Nanobody mutations at the surface of a bacterial methyltransferase domain

The target is the methylated-DNA-[protein]-cysteine S-methyltransferase DNA binding domain-containing protein of Crenobacter cavernae, or possibly one domain of it. The site spans helices and loops, with hydrophobic side chains flanked by acidic ones. All structures and binding effects described here are computed, not measured.

Target sequence: MTLPNDFTARLAAQLAAVPEGRVVSYGQLSELAGRPRHARHVGQWLKHLPEASGLPWQRVVASDGTIPERGEGRADWQRMLLEEEGVPFKRDGRVDMTLARWIPEG

Starting nanobody sequence: QVQLQESGGGLVQPGGSLRLSCTASESSFRIYRLGWYRQISGKERELVARIKIYAGRTDYSDSVKGRFTITRDNTKNTVYLQMNSLKRGDTAVYYCNARRFPDGKLIDIWGQGTQVTVSS

Predicted starting complex, target first:
């Protein structure tokens, strides 16, 4: 494990709270989990998170709405899952973060 | 490559309960939705209940809301349908369905069906 267990547990908890039809950025998730500016660590954690983990990993995108290519058709899979949730996309294929970004209450 | 195996059907009296299960035979690679459909004799196949794996959201037809519950075993490729307060109108063949997106195409996989008969 390259991340502290308490941070990983907080990442999982915050990710699980992201509602259907909404997304967060890697940096936003890092901040919600209590360690601002750890977006690269969040990306590494998600890279190794199994697709069938039960966590809504698909709801994490880049801050500009980009779905990063990770091989094995994962970007297309993530896009399909988000489309099924009703997440709006721009014409260039990025998530429309103005409409889709989750703003948690309080 | 993926096959669905249903079990738990049978004969039950009105007001009774049954629990159906459906297990995928192999890896659940990019299955995003599992569900139950039924075919009442003389009618088209209709949705009963389904669960989105990644969202966790469940959908129920109006005719079963409050009586049927779909759940999933997170550690297995298994989905359950708990059927309570069964009525004669619930008599049907019940089919498990998995919807997959393994390589950019939507693919539906269907089980063979299991008979549920509600009769006194």
């Amino acid at each position: 494990m390259t991340l502290p267990n308490d941070f990983t547990a907080r990442l999982a908890a915050q990710l699980a709270a992201v509602p259907e039809g909404r997304v967060v950025s890697y940096g936003q998730l890092s901040e919600l989990a209590g360690r601002p500016r750890h977006a690269r660590h969040v990306g590494q954690w998600l890279k190794h998170l199994p697709e069938a983990s039960g966590l809504p990993w698909q709801r994490v995108v880049a801050s500009d709405g980009t779905i990063p290519e990770r091989g094995e058709g994962r970007a297309d899979w993530q896009r399909m899952l988000l489309e099924e949730e009703g997440v709006p996309f721009k014409r260039d294929g990025r998530v429309d973060m103005t409409l889709a970004r989750w703003i948690p209450e309080g | 490559q993926v096959q669905l195996q249903e079990s738990g059907g049978g004969l039950v009296q009105p007001g009774g309960s049954l629990r159906l299960s459906c297990t995928a035979s192999e890896s659940s690679f990019r299955i995003y939705r599992l569900g139950w459909y039924r075919q009442i004799s003389g009618k088209e196949r209709e949705l009963v209940a389904r669960i989105k794996i990644y969202a966790g959201r469940t959908d129920y037809s109006d005719s079963v809301k409050g009586r049927f519950t779909i759940t999933r075993d997170n550690t297995k490729n298994t989905v359950y349908l708990q059927m309570n307060s069964l009525k004669r109108g619930d008599t049907a063949v019940y089919y498990c369905n998995a919807r997959r997106f393994p390589d950019g195409k939507l693919i539906d996989i269907w089980g063979q069906g299991t008979q549920v008969t509600v009769s006194s």

Numbering is sequential along each chain. In the starting nanobody, Arg30 of CDR1 forms a salt bridge with target Glu51, while Tyr32 lies against target Trp77, Met80, Leu81 and Glu84. In CDR2, Tyr54 meets target Glu51, Trp57, Trp77 and Leu81, and Lys52 and Arg57 pair with target Glu20. Phe101 of CDR3 covers target Trp77 and Met80. Each round mutates the reference, meaning the best design so far.

In round 1, Y32H with Y54R likely loses on binding against the reference. The variant has no reliable pose, so its contacts are unknown. Both binder tyrosines rest on target Trp77 and Leu81, a surface that may suit a charged arginine poorly. The reference stays.

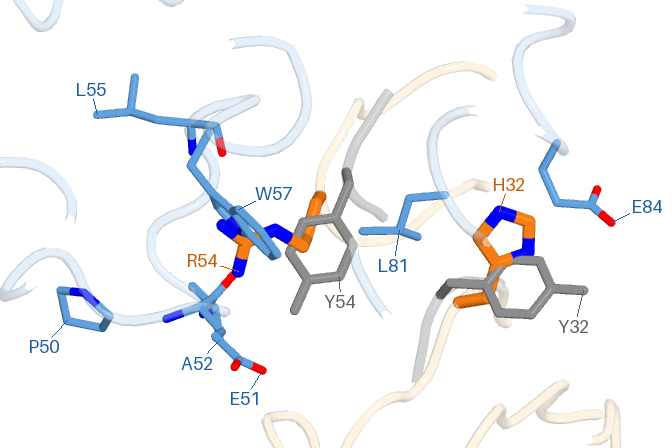
Y54R and Y32H, laid onto the earlier design's pose near target Glu51, Trp57, Leu81 and Glu84, with old side chains gray, new ones orange and target residues blue. The close-ups each come from a single predicted structure, whose polar contacts are dashed; the description keeps to bonds found in a majority of the models.

For round 2, Y32H with P102S, the prediction is improved binding. The smaller His32 keeps target Trp77, Leu81 and Glu84 but gives up Met80, while binder Leu106 now reaches Met80 and Glu84. Position 102 makes no lasting contact either way, although removing its proline may let CDR3 settle differently. Both mutations are carried forward.

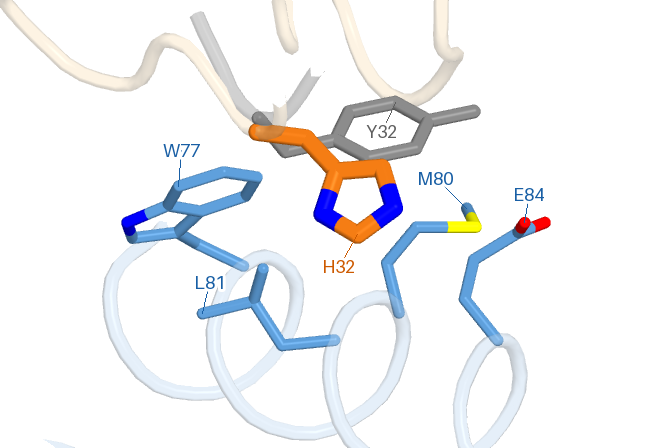
Y32H beside target Trp77, Met80, Leu81 and Glu84.

Round 3, R30F with F101V, is expected to leave the nanobody a much weaker binder, and yields no dependable pose. Phenylalanine cannot make the side-chain hydrogen bond from binder Arg30 to the backbone of target Glu72. Valine is probably too short to cover target Asp76, Trp77 and Met80 as Phe101 does.

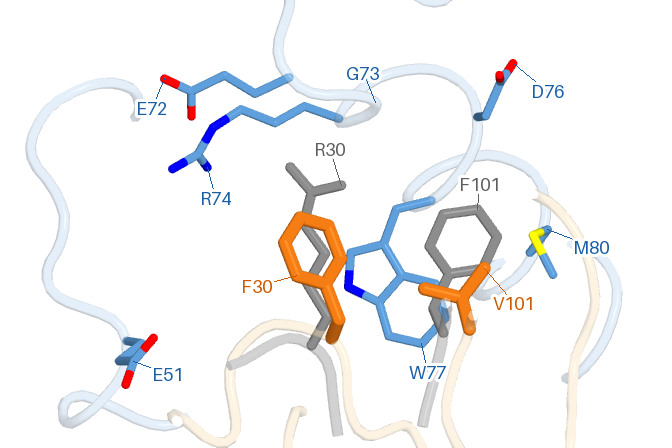
R30F and F101V near target Glu72, Asp76, Trp77 and Met80.

With H32Y and A55G in round 4, the binder is predicted to grip the target far better. The contacts do not explain this: the restored Tyr32 meets the same residues as histidine, and binder Gly55 keeps alanine's backbone hydrogen bond with target Gly54. Glycine may ease that close approach of the main chains. The new reference differs from the start by A55G and P102S.

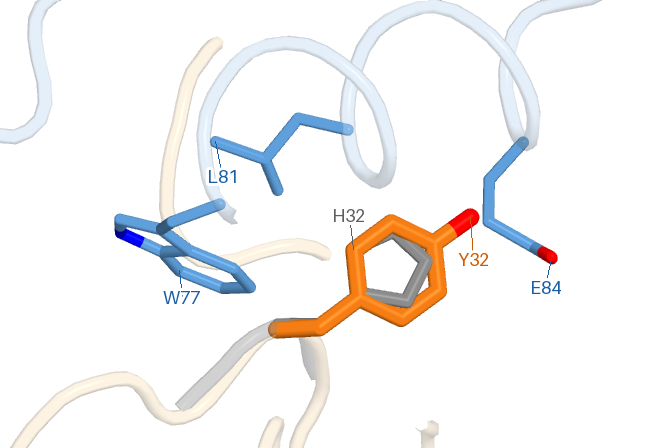
H32Y beside target Trp77, Leu81 and Glu84.

In round 5, R30Q with L106N likely ties with the reference on binding. Binder Gln30 still rests on target Trp77 but lacks arginine's hydrogen bonds to the Glu72 and Gly73 backbone. Polar Asn106 only grazes target Met80, which binder Tyr32 now reaches, and binder Tyr54 loses its Glu51 hydrogen bond and Leu81 contact. These interactions appear dispensable here, but neither mutation is kept.

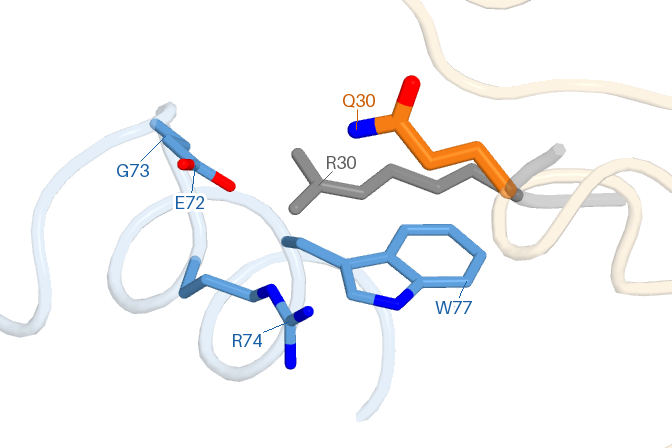
R30Q near target Glu72, Gly73, Arg74 and Trp77.

For round 6, Y54D with G55S, the model indicates severely impaired binding and finds no settled pose. Binder Tyr54 hydrogen bonds to target Glu51 and lies among Leu55, Trp57, Trp77 and Leu81. Aspartate would put a short, negative group in this largely hydrophobic space, and serine may crowd the adjacent backbone contact.

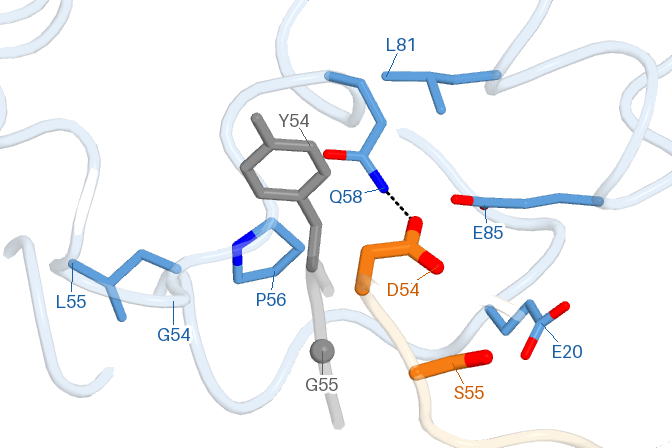
Y54D and G55S near target Glu20, Gly54, Leu55 and Leu81.

Round 7, R30P with G55L, is predicted to give a far weaker binder, without a trustworthy pose. Proline removes the hydrogen bonds of binder Arg30 and constrains CDR1. Leucine adds bulk where binder Gly55 approaches target Gly54, and either change could be responsible.

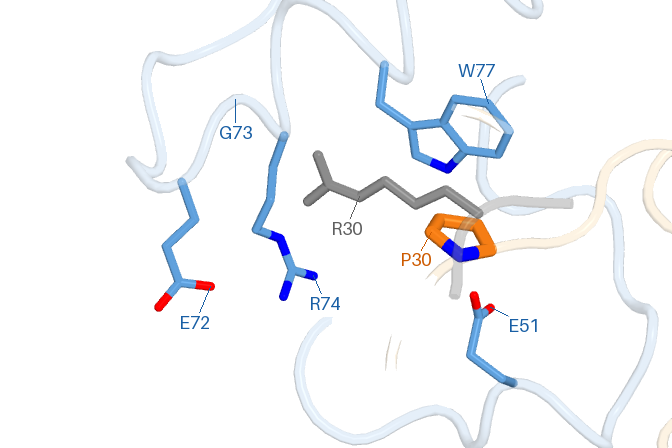
R30P near target Glu51, Glu72, Gly73 and Trp77.

With R30G and G55A in round 8, the modelled grip is much worse. Binder Gly30 loses arginine's hydrogen bonds and scarcely reaches target Trp77. Binder Phe29 gains contact with that ring, but Tyr32 leaves it, and Arg57 no longer packs against target Glu20. Ala55 keeps the backbone hydrogen bond, so that bond alone is evidently insufficient.

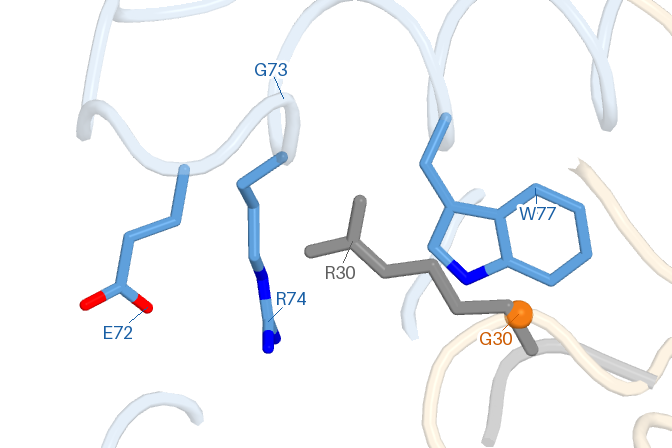
R30G near target Glu72, Gly73, Arg74 and Trp77.

In round 9, Y54E with F101V likely loses heavily on binding, and the pose is uncertain. The binder gives up two aromatic rings that rest on target Trp77. The new glutamate may also be repelled by target Glu51, the hydrogen-bond partner of the tyrosine it replaces.

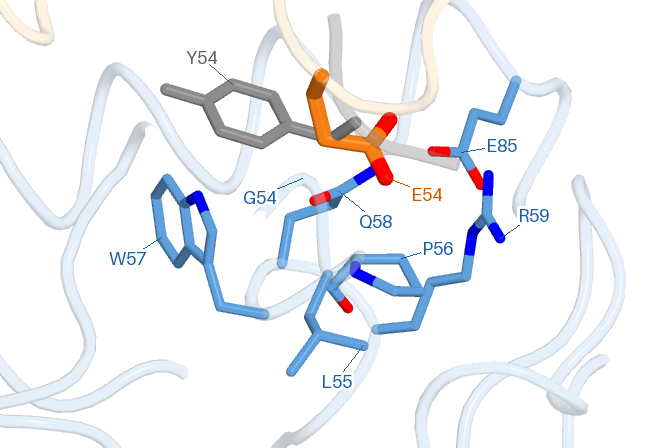
Y54E near target Gly54, Leu55, Trp57 and Glu85.

For round 10, G55A with L106W, predicted binding is strongly impaired. Binder Trp106 extends leucine's reach to target Trp77 and Leu81 and hydrogen bonds to Glu84, which also gains a salt bridge from binder Arg99. Ala55 adds contact with target Pro56. However, binder Tyr32, Tyr54 and Arg57 lose their packing on target Trp77, Glu51 and Glu20, respectively. The Tyr32 and Arg57 losses echo round 8, suggesting that even a methyl group at position 55 may unsettle this reference.

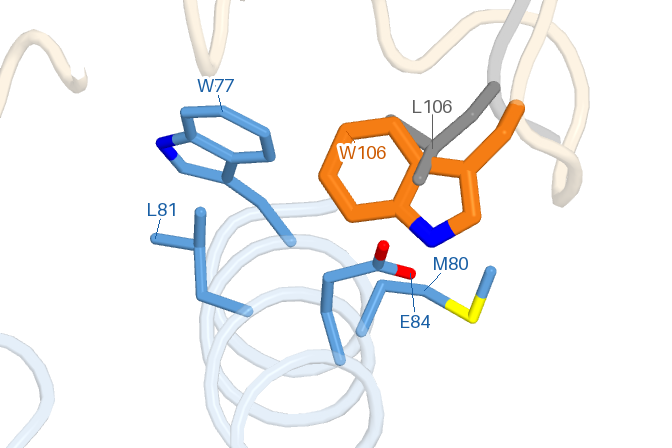
L106W beside target Trp77, Met80, Leu81 and Glu84.

Round 11, F101V with G104Y, is expected to make the nanobody a far weaker binder. Val101 retains target Trp77 and Met80 but not Asp76, which Tyr104 now touches from a position that had no stable contact. Binder Tyr54 also loses target Leu81. A ring at 104 apparently does not stand in for the one at 101, and may carry its own cost.

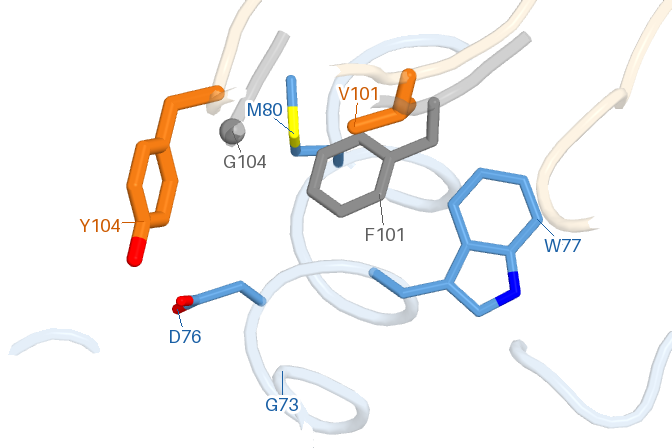
F101V and G104Y near target Gly73, Asp76, Trp77 and Met80.

With Y54F and G55T in round 12, the computed grip is far worse, and the pose shifts. Lacking the hydroxyl, binder Phe54 loses the Glu51 hydrogen bond and keeps only target Trp77 and Leu81. Thr55 exchanges the backbone bond with target Gly54 for contact with Glu20, and binder Lys52 switches from Glu20 to Glu84. New polar links, from binder Arg30 to Glu51 and Tyr32 to Glu84, do not appear to compensate.

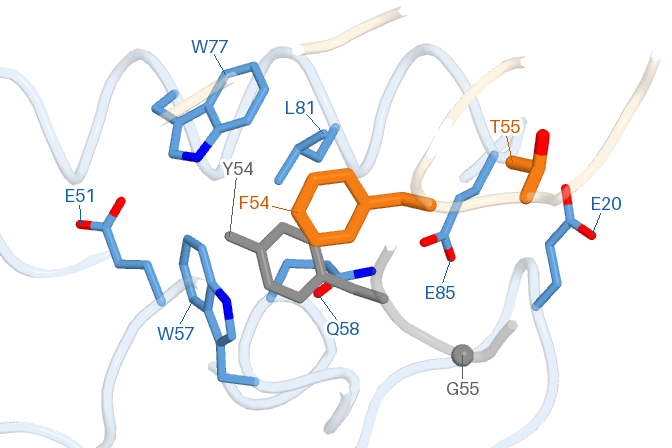
Y54F and G55T near target Glu20, Glu51, Trp57, Trp77 and Leu81.

In round 13, R30T with Y54L likely loses by a wide margin, with no convincing pose. Threonine has little of arginine's reach toward target Glu72 and Gly73. Leucine keeps binder position 54 hydrophobic but lacks tyrosine's flat ring and hydroxyl, so hydrophobicity alone may not suffice.

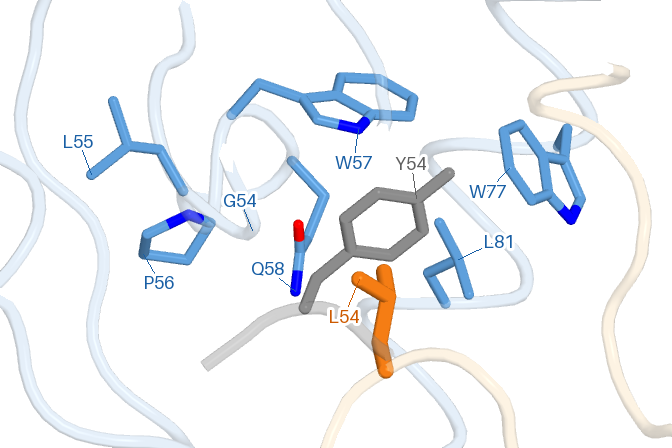
Y54L near target Gly54, Leu55, Trp57, Trp77 and Leu81.

For round 14, G55Q with F101I, the prediction is greatly impaired binding, and the binder cannot be placed reliably. Glutamine may obstruct the approach to target Gly54. Branched isoleucine is probably a poor substitute for a flat ring over target Trp77 and Met80.

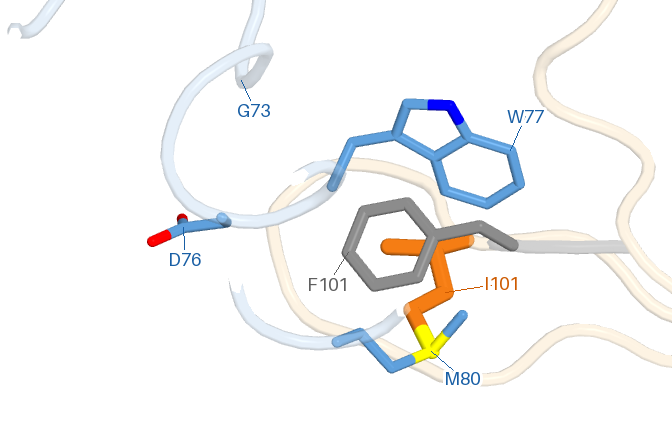
F101I near target Gly73, Asp76, Trp77 and Met80.

Round 15, Y54G with G104A, is modelled as a much weaker binder with no clear pose. Binder Gly104 has no persistent target contact, so the likelier cause is removal of the whole Tyr54 side chain from among target Leu55, Trp57 and Leu81.

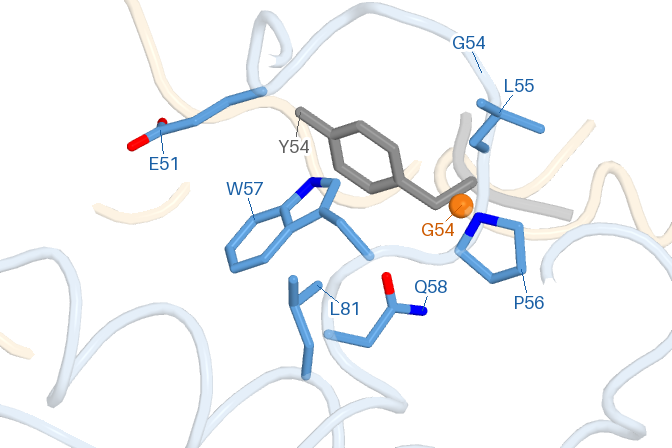
Y54G near target Glu51, Leu55, Trp57 and Leu81.

With F29Y and R30W in round 16, the binder is predicted to grip better. Where Phe29 had no lasting contact, Tyr29 lies against target Trp57, Arg74 and Trp77, and its backbone hydrogen bonds to Glu51 and Trp77. Trp30 trades arginine's hydrogen bonds for packing on target Gly73 and Arg74, while keeping Trp77. Binder Ser27 gains a hydrogen bond to Glu51, and framework Asn74 gains one to the backbone of target Ala52. Binder Tyr54 releases Glu51 and Trp77, so CDR1 seems to take over part of its role. Both mutations are kept, and their contributions cannot be separated.

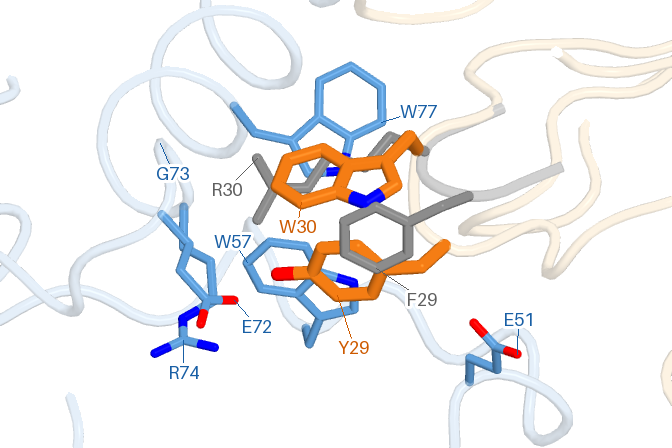
R30W and F29Y near target Glu51, Trp57, Gly73, Arg74 and Trp77.

This design is the best overall. It carries F29Y, R30W, A55G and P102S, has a confidently modelled interface, and is predicted to bind far better than the starting nanobody.

Final nanobody sequence: QVQLQESGGGLVQPGGSLRLSCTASESSYWIYRLGWYRQISGKERELVARIKIYGGRTDYSDSVKGRFTITRDNTKNTVYLQMNSLKRGDTAVYYCNARRFSDGKLIDIWGQGTQVTVSS

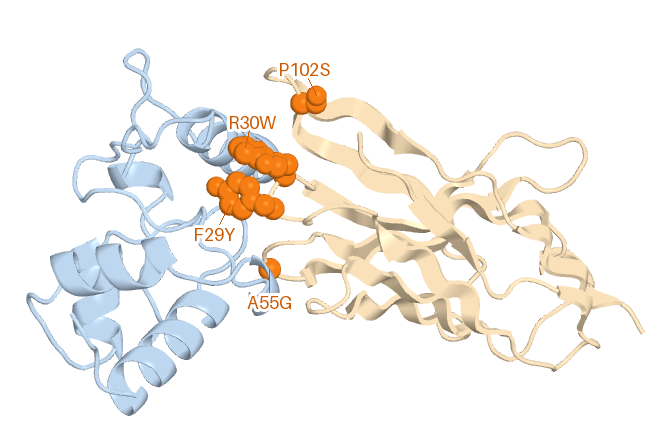
The whole final complex, with the target pale blue, the binder pale orange and side chains that differ from the start as orange spheres.

The predictions favor a binder that covers target Trp57, Trp77, Met80 and Leu81 with aromatic side chains: Tyr29 and Trp30 as a pair, together with Tyr32, Tyr54 and Phe101. At the acidic edge, they retain binder Lys52 and Arg57 opposite target Glu20 and hydrogen bonds from CDR1 to Glu51. They favor glycine at binder position 55, against the target's Gly54 backbone, and the best design also keeps Ser102 and Leu106 in CDR3. They disfavor replacing Tyr54, adding a side chain at 55, or exchanging Phe101 for a branched aliphatic residue, and they do not reward extra contacts that displace established ones. Because every round pairs mutations, these preferences are inferred from recurring patterns rather than from isolated changes.